Client: How can a nanobody grip a surface where greasy side chains lie among acidic ones? Covering the former helps, but taking water from the latter has a cost. My target is a transcriptional antiterminator from Gammaproteobacteria.

Target: MTNNYQPIDCSAHDILLEVATFQRTVEIVFRDEAGQIQAFHDRIRDVFTRAGEEFLLLGRGQLIRLDHLILVDGKPVTQGGKVSA

Starting nanobody: EVQLVESGGGLVQPGGSLTLSCAASGFTDSSHPMAWYRQAPGKKRELVAGITRSGRTDYMDSVKGRFTISRDNAKNSVYLQMNSLRAEDTAVYYCATYAFDPTSGGGDLRLKKLWGQGTLVTVSS

Consultant: It takes close nonpolar packing, with polar partners or water left for the charges. All structures and binding outcomes here come from computation, not measurement. Numbering is sequential along each chain, and each variant is built on and compared with the best design so far, the baseline.

Client: What does Leu109Tyr do in the binder's CDR3?

Consultant: The leucine only grazes target Thr49. Tyrosine is predicted to improve binding and enters the baseline. It lies against target Phe48 and Thr49, pairs backbones with Thr49 and hydrogen-bonds to Glu54. Its ring probably covers the strand better, while its hydroxyl suits the acid.

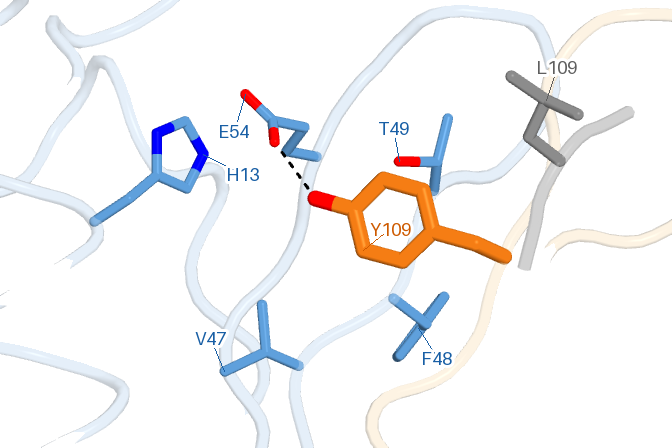
Leu109Tyr near target Phe48, Thr49 and Glu54, with the old side chain gray, the new one orange and target residues blue. Dashes in these pictures mark polar contacts in a single prediction; the text follows the consensus of the predictions, so the two can differ.

Client: And Asp108Tyr, next door?

Consultant: The aspartate rests on target Thr49 and hydrogen-bonds to the Ala51 backbone. This variant is a poorer predicted binder, so aspartate stays. No reliable pose emerges; perhaps the ring is too bulky here.

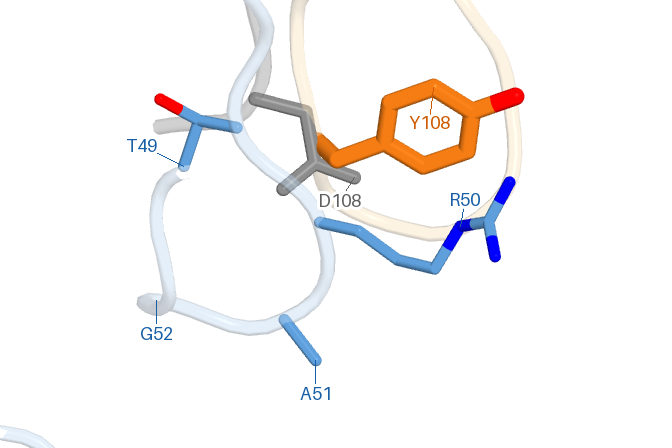
Asp108Tyr with target Thr49, Arg50, Ala51 and Gly52.

Client: What about Thr97Asp?

Consultant: This CDR3 threonine brushes target Thr21. The substitution is predicted to impair binding and is dropped. Aspartate finds no lasting partner, although binder Asp108 now meets target Arg50. An unpaired charge near the interface may be costly.

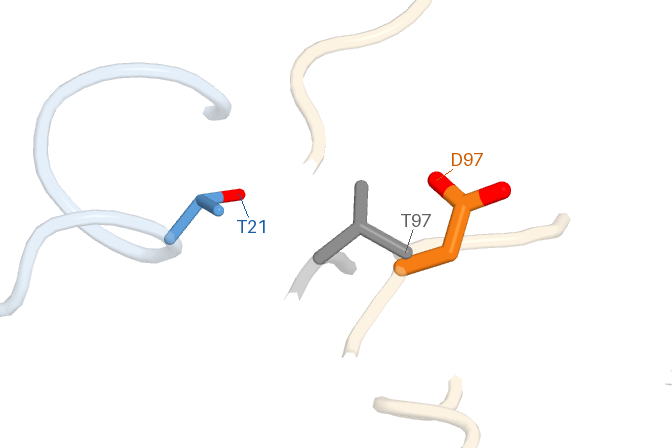
Thr97Asp with target Thr21.

Client: How does Arg53Tyr fare in CDR2?

Consultant: The arginine forms a salt bridge with target Asp14. Predicted binding is about the same, and the baseline stands. Tyrosine makes no persistent contact, suggesting that the bridge adds little, as is common when water competes for charges.

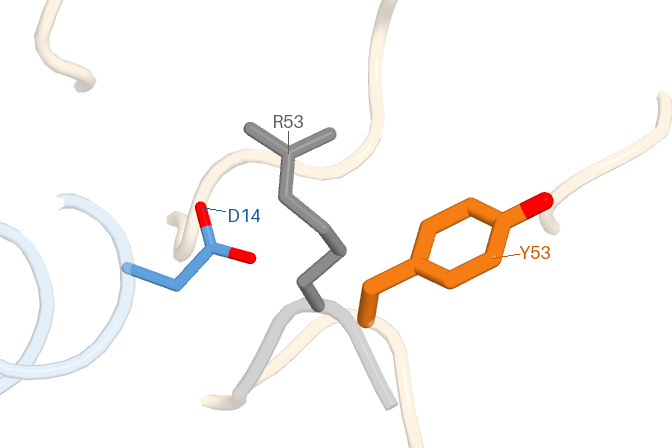
Arg53Tyr with target Asp14.

Client: And its neighbor, Thr52Arg?

Consultant: The threonine sits against Glu18 and Phe22 on a target helix. The variant is predicted to bind similarly and is not kept. Arginine preserves that packing but approaches the target's positive Arg24 and Lys75. Binder Arg56 loses its salt bridge to Glu18 while backbone hydrogen bonds appear elsewhere, so gains and losses may cancel.

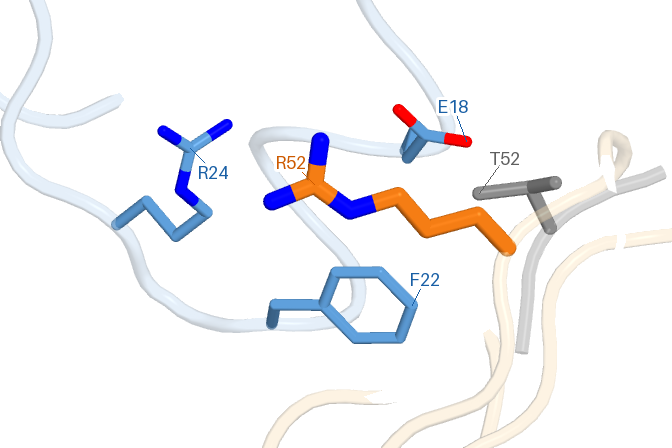
Thr52Arg with target Glu18, Phe22 and Arg24.

Client: What happens with Ser104Gly?

Consultant: This CDR3 serine has no stable contact with the target. The variant is predicted to bind better and becomes the baseline. Glycine makes no stable contact either, but binder Tyr98 gains a backbone hydrogen bond to target Thr21, binder Phe100 meets target Val47, and binder Leu111 trades target Leu17 for Asp46. Glycine's backbone freedom may let the loop settle more comfortably.

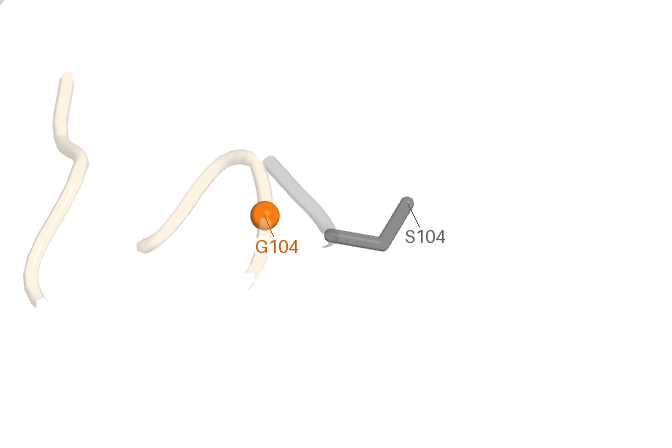
Ser104Gly, with no target residue near enough to draw.

Client: And Ala99Leu, in the same loop?

Consultant: The alanine just reaches target Leu17. Leucine gives a better predicted binder and is carried forward. Its contact with Leu17 remains marginal, so the contacts do not explain the gain.

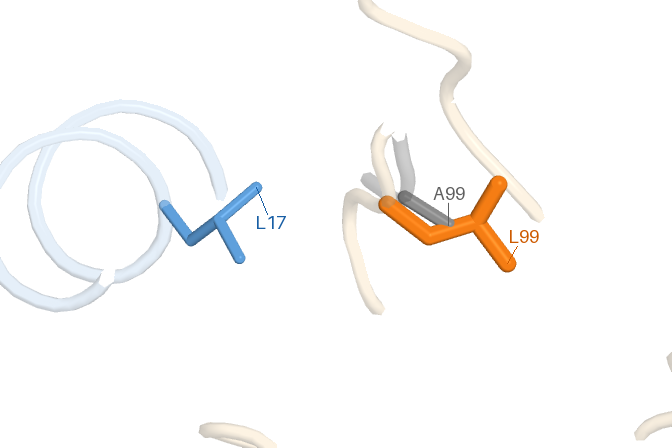
Ala99Leu with target Leu17.

Client: What about the pair Arg53Tyr/Tyr109Val?

Consultant: Arg53 bridges to target Asp14, while Tyr109 covers target Val47 through Thr49 and hydrogen-bonds to Glu54. The pair is predicted to bind far worse and is discarded. Tyr53 again lacks a partner, and valine holds only Thr49. Since Arg53Tyr alone is neutral on an earlier baseline, losing the ring and hydroxyl at 109 is the likelier cause.

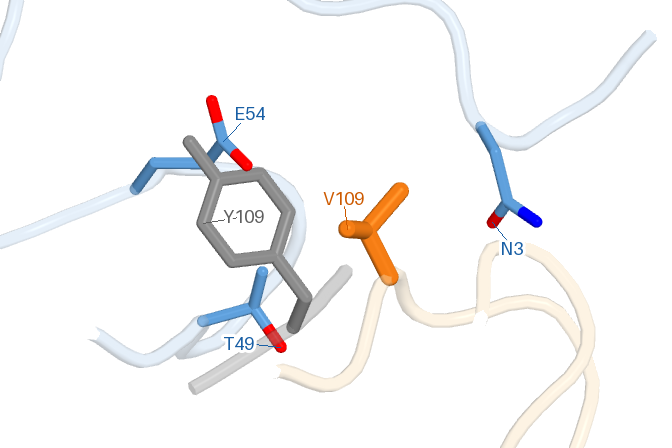
Tyr109Val with target Asn3, Thr49 and Glu54, the old binder overlaid on the new pose.

Client: How does Arg110Gly come out?

Consultant: This CDR3 arginine lies on target Phe48 and Asp46, forming a salt bridge with the latter. Its replacement is predicted to impair binding severely, so it stays. The variant has no dependable pose. Glycine presumably sacrifices both packing and charge pairing, and may loosen this stretch.

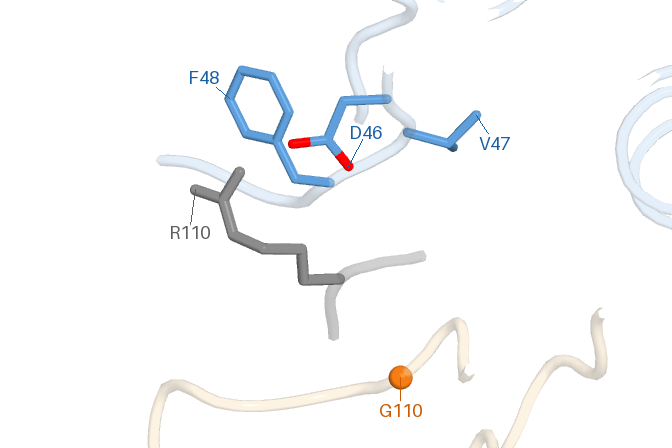
Arg110Gly overlaid on the earlier pose, with target Asp46, Val47 and Phe48.

Client: And Asp108Gln?

Consultant: In this baseline, the aspartate hydrogen-bonds to target Thr49. Predicted binding hardly changes, and aspartate is retained. Glutamine only skims Thr49, so neither that bond nor the charge seems essential. Tyrosine's trouble here may therefore be its shape or size.

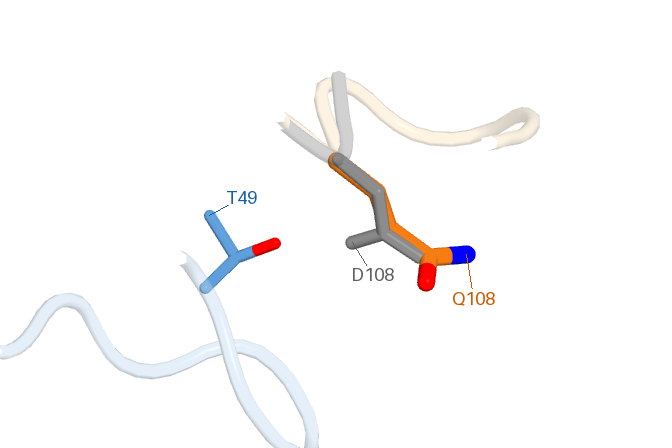
Asp108Gln with target Thr49.

Client: What does His32Asn do in CDR1?

Consultant: The histidine lightly touches target Leu17. The variant is a comparable predicted binder and is not adopted. Asparagine touches just as lightly. Binder Pro33 gains packing with target Leu17, and binder Tyr109 a hydrogen bond to target His13, without evident benefit.

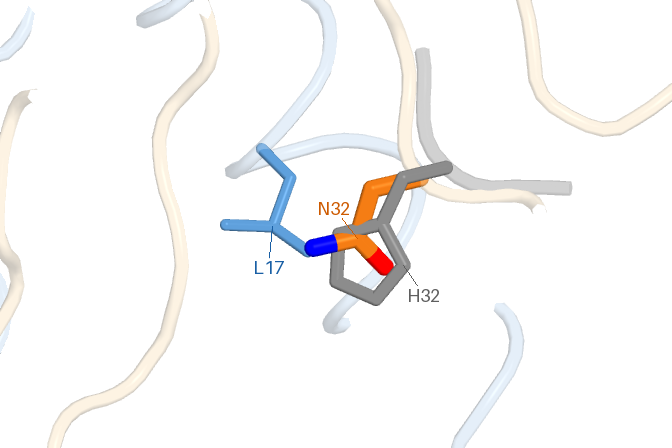
His32Asn with target Leu17.

Client: How about Asp29Phe/Lys113Ser?

Consultant: Asp29 in CDR1 has no regular target partner, and Lys113 in CDR3 grazes target Gln23. Together the substitutions are predicted to improve binding, and both join the baseline. Neither new residue holds a target contact, but binder Pro33 gains packing against target Leu17 and Phe22, and binder Arg56 is no longer near target Lys75. The effect looks indirect, and neither substitution can be credited alone.

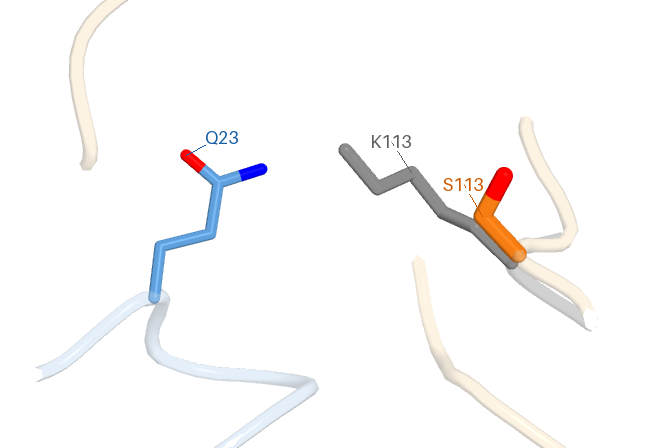
Lys113Ser with target Gln23.

Client: And Pro33Lys/Leu111Met?

Consultant: Pro33 in CDR1 nestles among target Leu17, Glu18, Thr21 and Phe22. Leu111 in CDR3 contacts target Asp46 and Val47, pairing backbones with Val47. This is a far poorer predicted binder, and the baseline holds. No trustworthy pose results. Lysine may bring charge into a snug, largely nonpolar spot, or methionine may fit the strand less well; their effects cannot be separated.

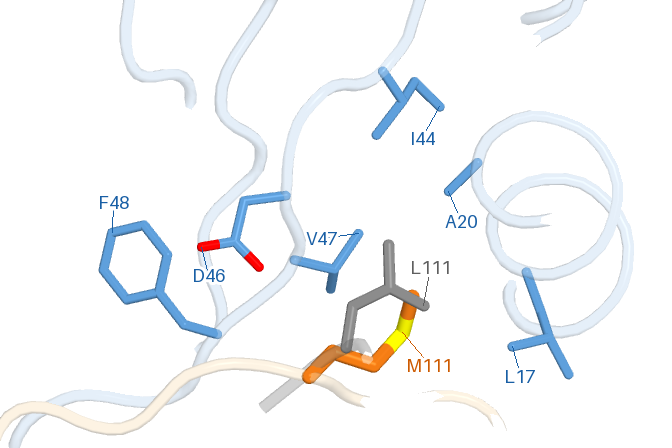
Leu111Met with target Leu17, Ala20, Ile44, Asp46, Val47 and Phe48.

Client: What about Leu111His alone?

Consultant: The leucine, again, lies along target Asp46 and Val47. With histidine the design is predicted to bind much worse, so leucine remains. Histidine still touches Val47 and hydrogen-bonds to its backbone, but the pairing between backbones disappears. Binder Phe100 and Tyr109 lose some packing, although binder Tyr98 gains hydrogen bonds. The polar ring probably shifts the loop's seating.

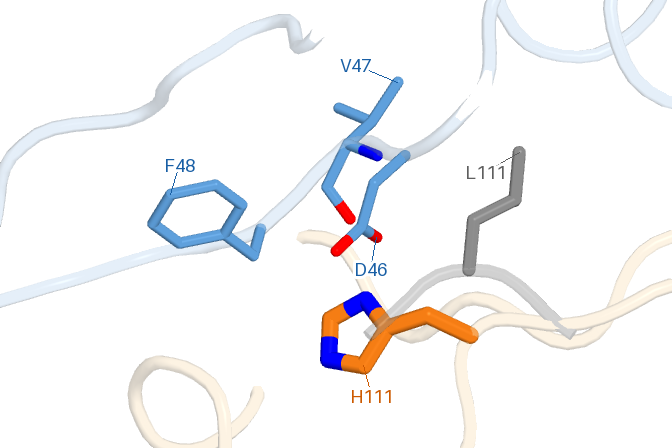
Leu111His with target Asp46, Val47 and Phe48, the old binder overlaid on the new pose.

Client: And Pro33Trp?

Consultant: The proline fits against the target helix between Leu17 and Phe22. Tryptophan is predicted to impair binding greatly and is rejected. The binder cannot be placed with confidence, plausibly because so large a ring has no room against the helix.

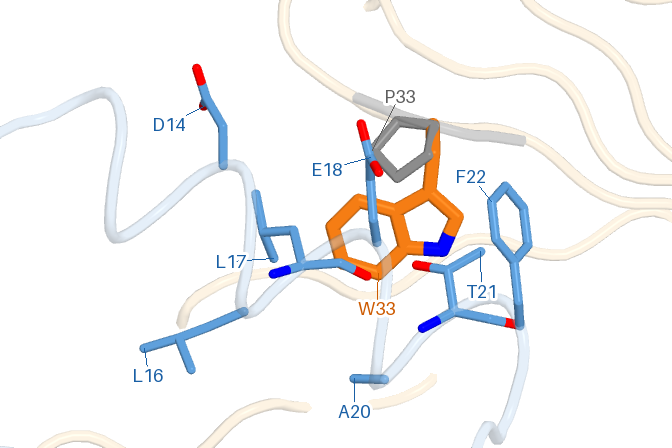
Pro33Trp overlaid on the earlier pose, with target residues including Leu17, Glu18, Thr21 and Phe22.

Client: What follows from Arg56His?

Consultant: This CDR2 arginine makes a salt bridge to target Glu18. Predicted binding is essentially unchanged, and the baseline stays. Histidine keeps no steady contact, so this bridge also appears dispensable.

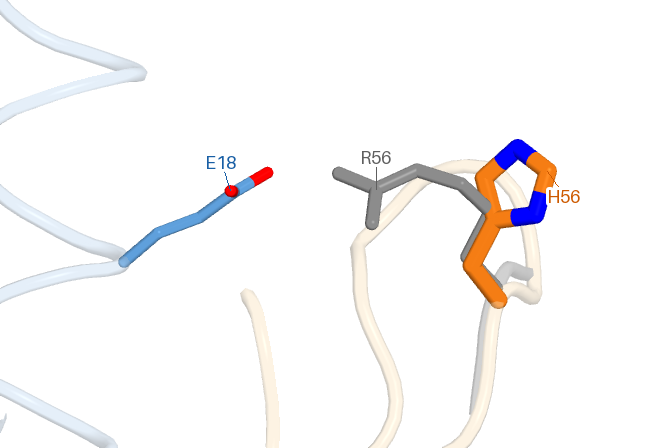
Arg56His with target Glu18.

Client: And Tyr98Lys?

Consultant: This CDR3 tyrosine rests on target Ala20 and Thr21, with a backbone hydrogen bond to Thr21. The variant is predicted to bind about equally well and is not carried forward. Lysine covers the same residues, its hydrocarbon stem probably standing in for the ring.

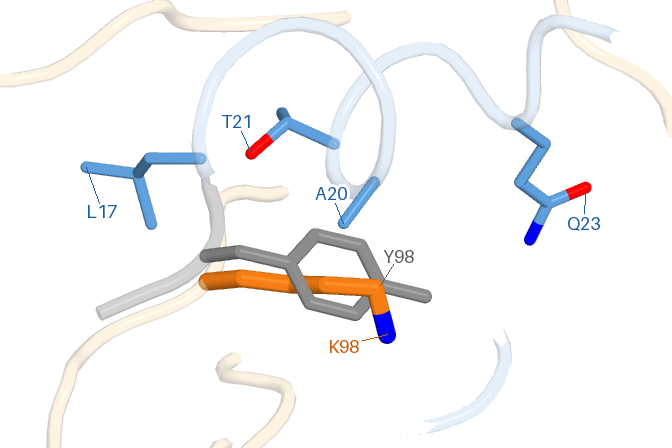
Tyr98Lys with target Leu17, Ala20, Thr21 and Gln23.

Client: Which design ranks highest overall?

Consultant: The one carrying Asp29Phe/Ala99Leu/Ser104Gly/Leu109Tyr/Lys113Ser. It is predicted to bind far better than the start, with a confidently modelled interface.

Its sequence: EVQLVESGGGLVQPGGSLTLSCAASGFTFSSHPMAWYRQAPGKKRELVAGITRSGRTDYMDSVKGRFTISRDNAKNSVYLQMNSLRAEDTAVYYCATYLFDPTGGGGDYRLKSLWGQGTLVTVSS

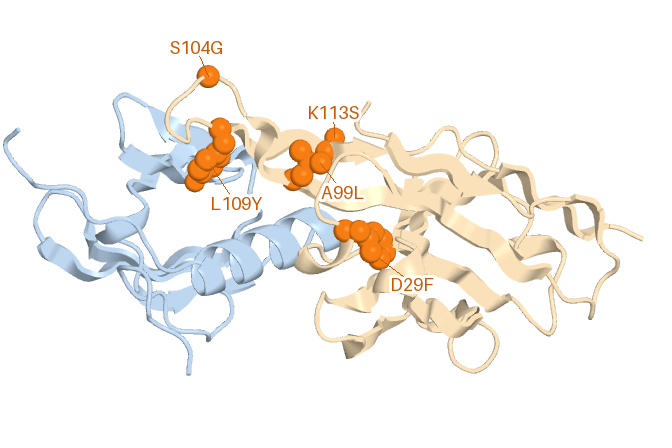
The final complex, with the target pale blue, the binder pale orange and side chains that differ from the start as orange spheres.

Client: So what does this target want from a binder?

Consultant: The predictions favor a CDR3 that pairs backbones with the target strand from Asp46 to Thr49. That stretch does best with a hydroxyl-bearing ring at binder position 109 reaching target Glu54, arginine at 110 for target Asp46 and Phe48, and nonpolar leucine at 111.

Against the target helix, they favor compact binder Pro33, with binder Ala35, Leu47 and Thr52 around target Phe22, and binder Tyr37 and Tyr98 at target Thr21. Glycine at binder position 104, leucine at 99 and the Phe29/Ser113 pair are favored despite little direct contact.

The CDR2 salt bridges each seem replaceable, and positions 98 and 108 tolerate lysine and glutamine respectively. The predictions argue against bulky rings at 33 or 108, an acid at 97, a polar ring at 111, and trimming the side chains at 109 or 110.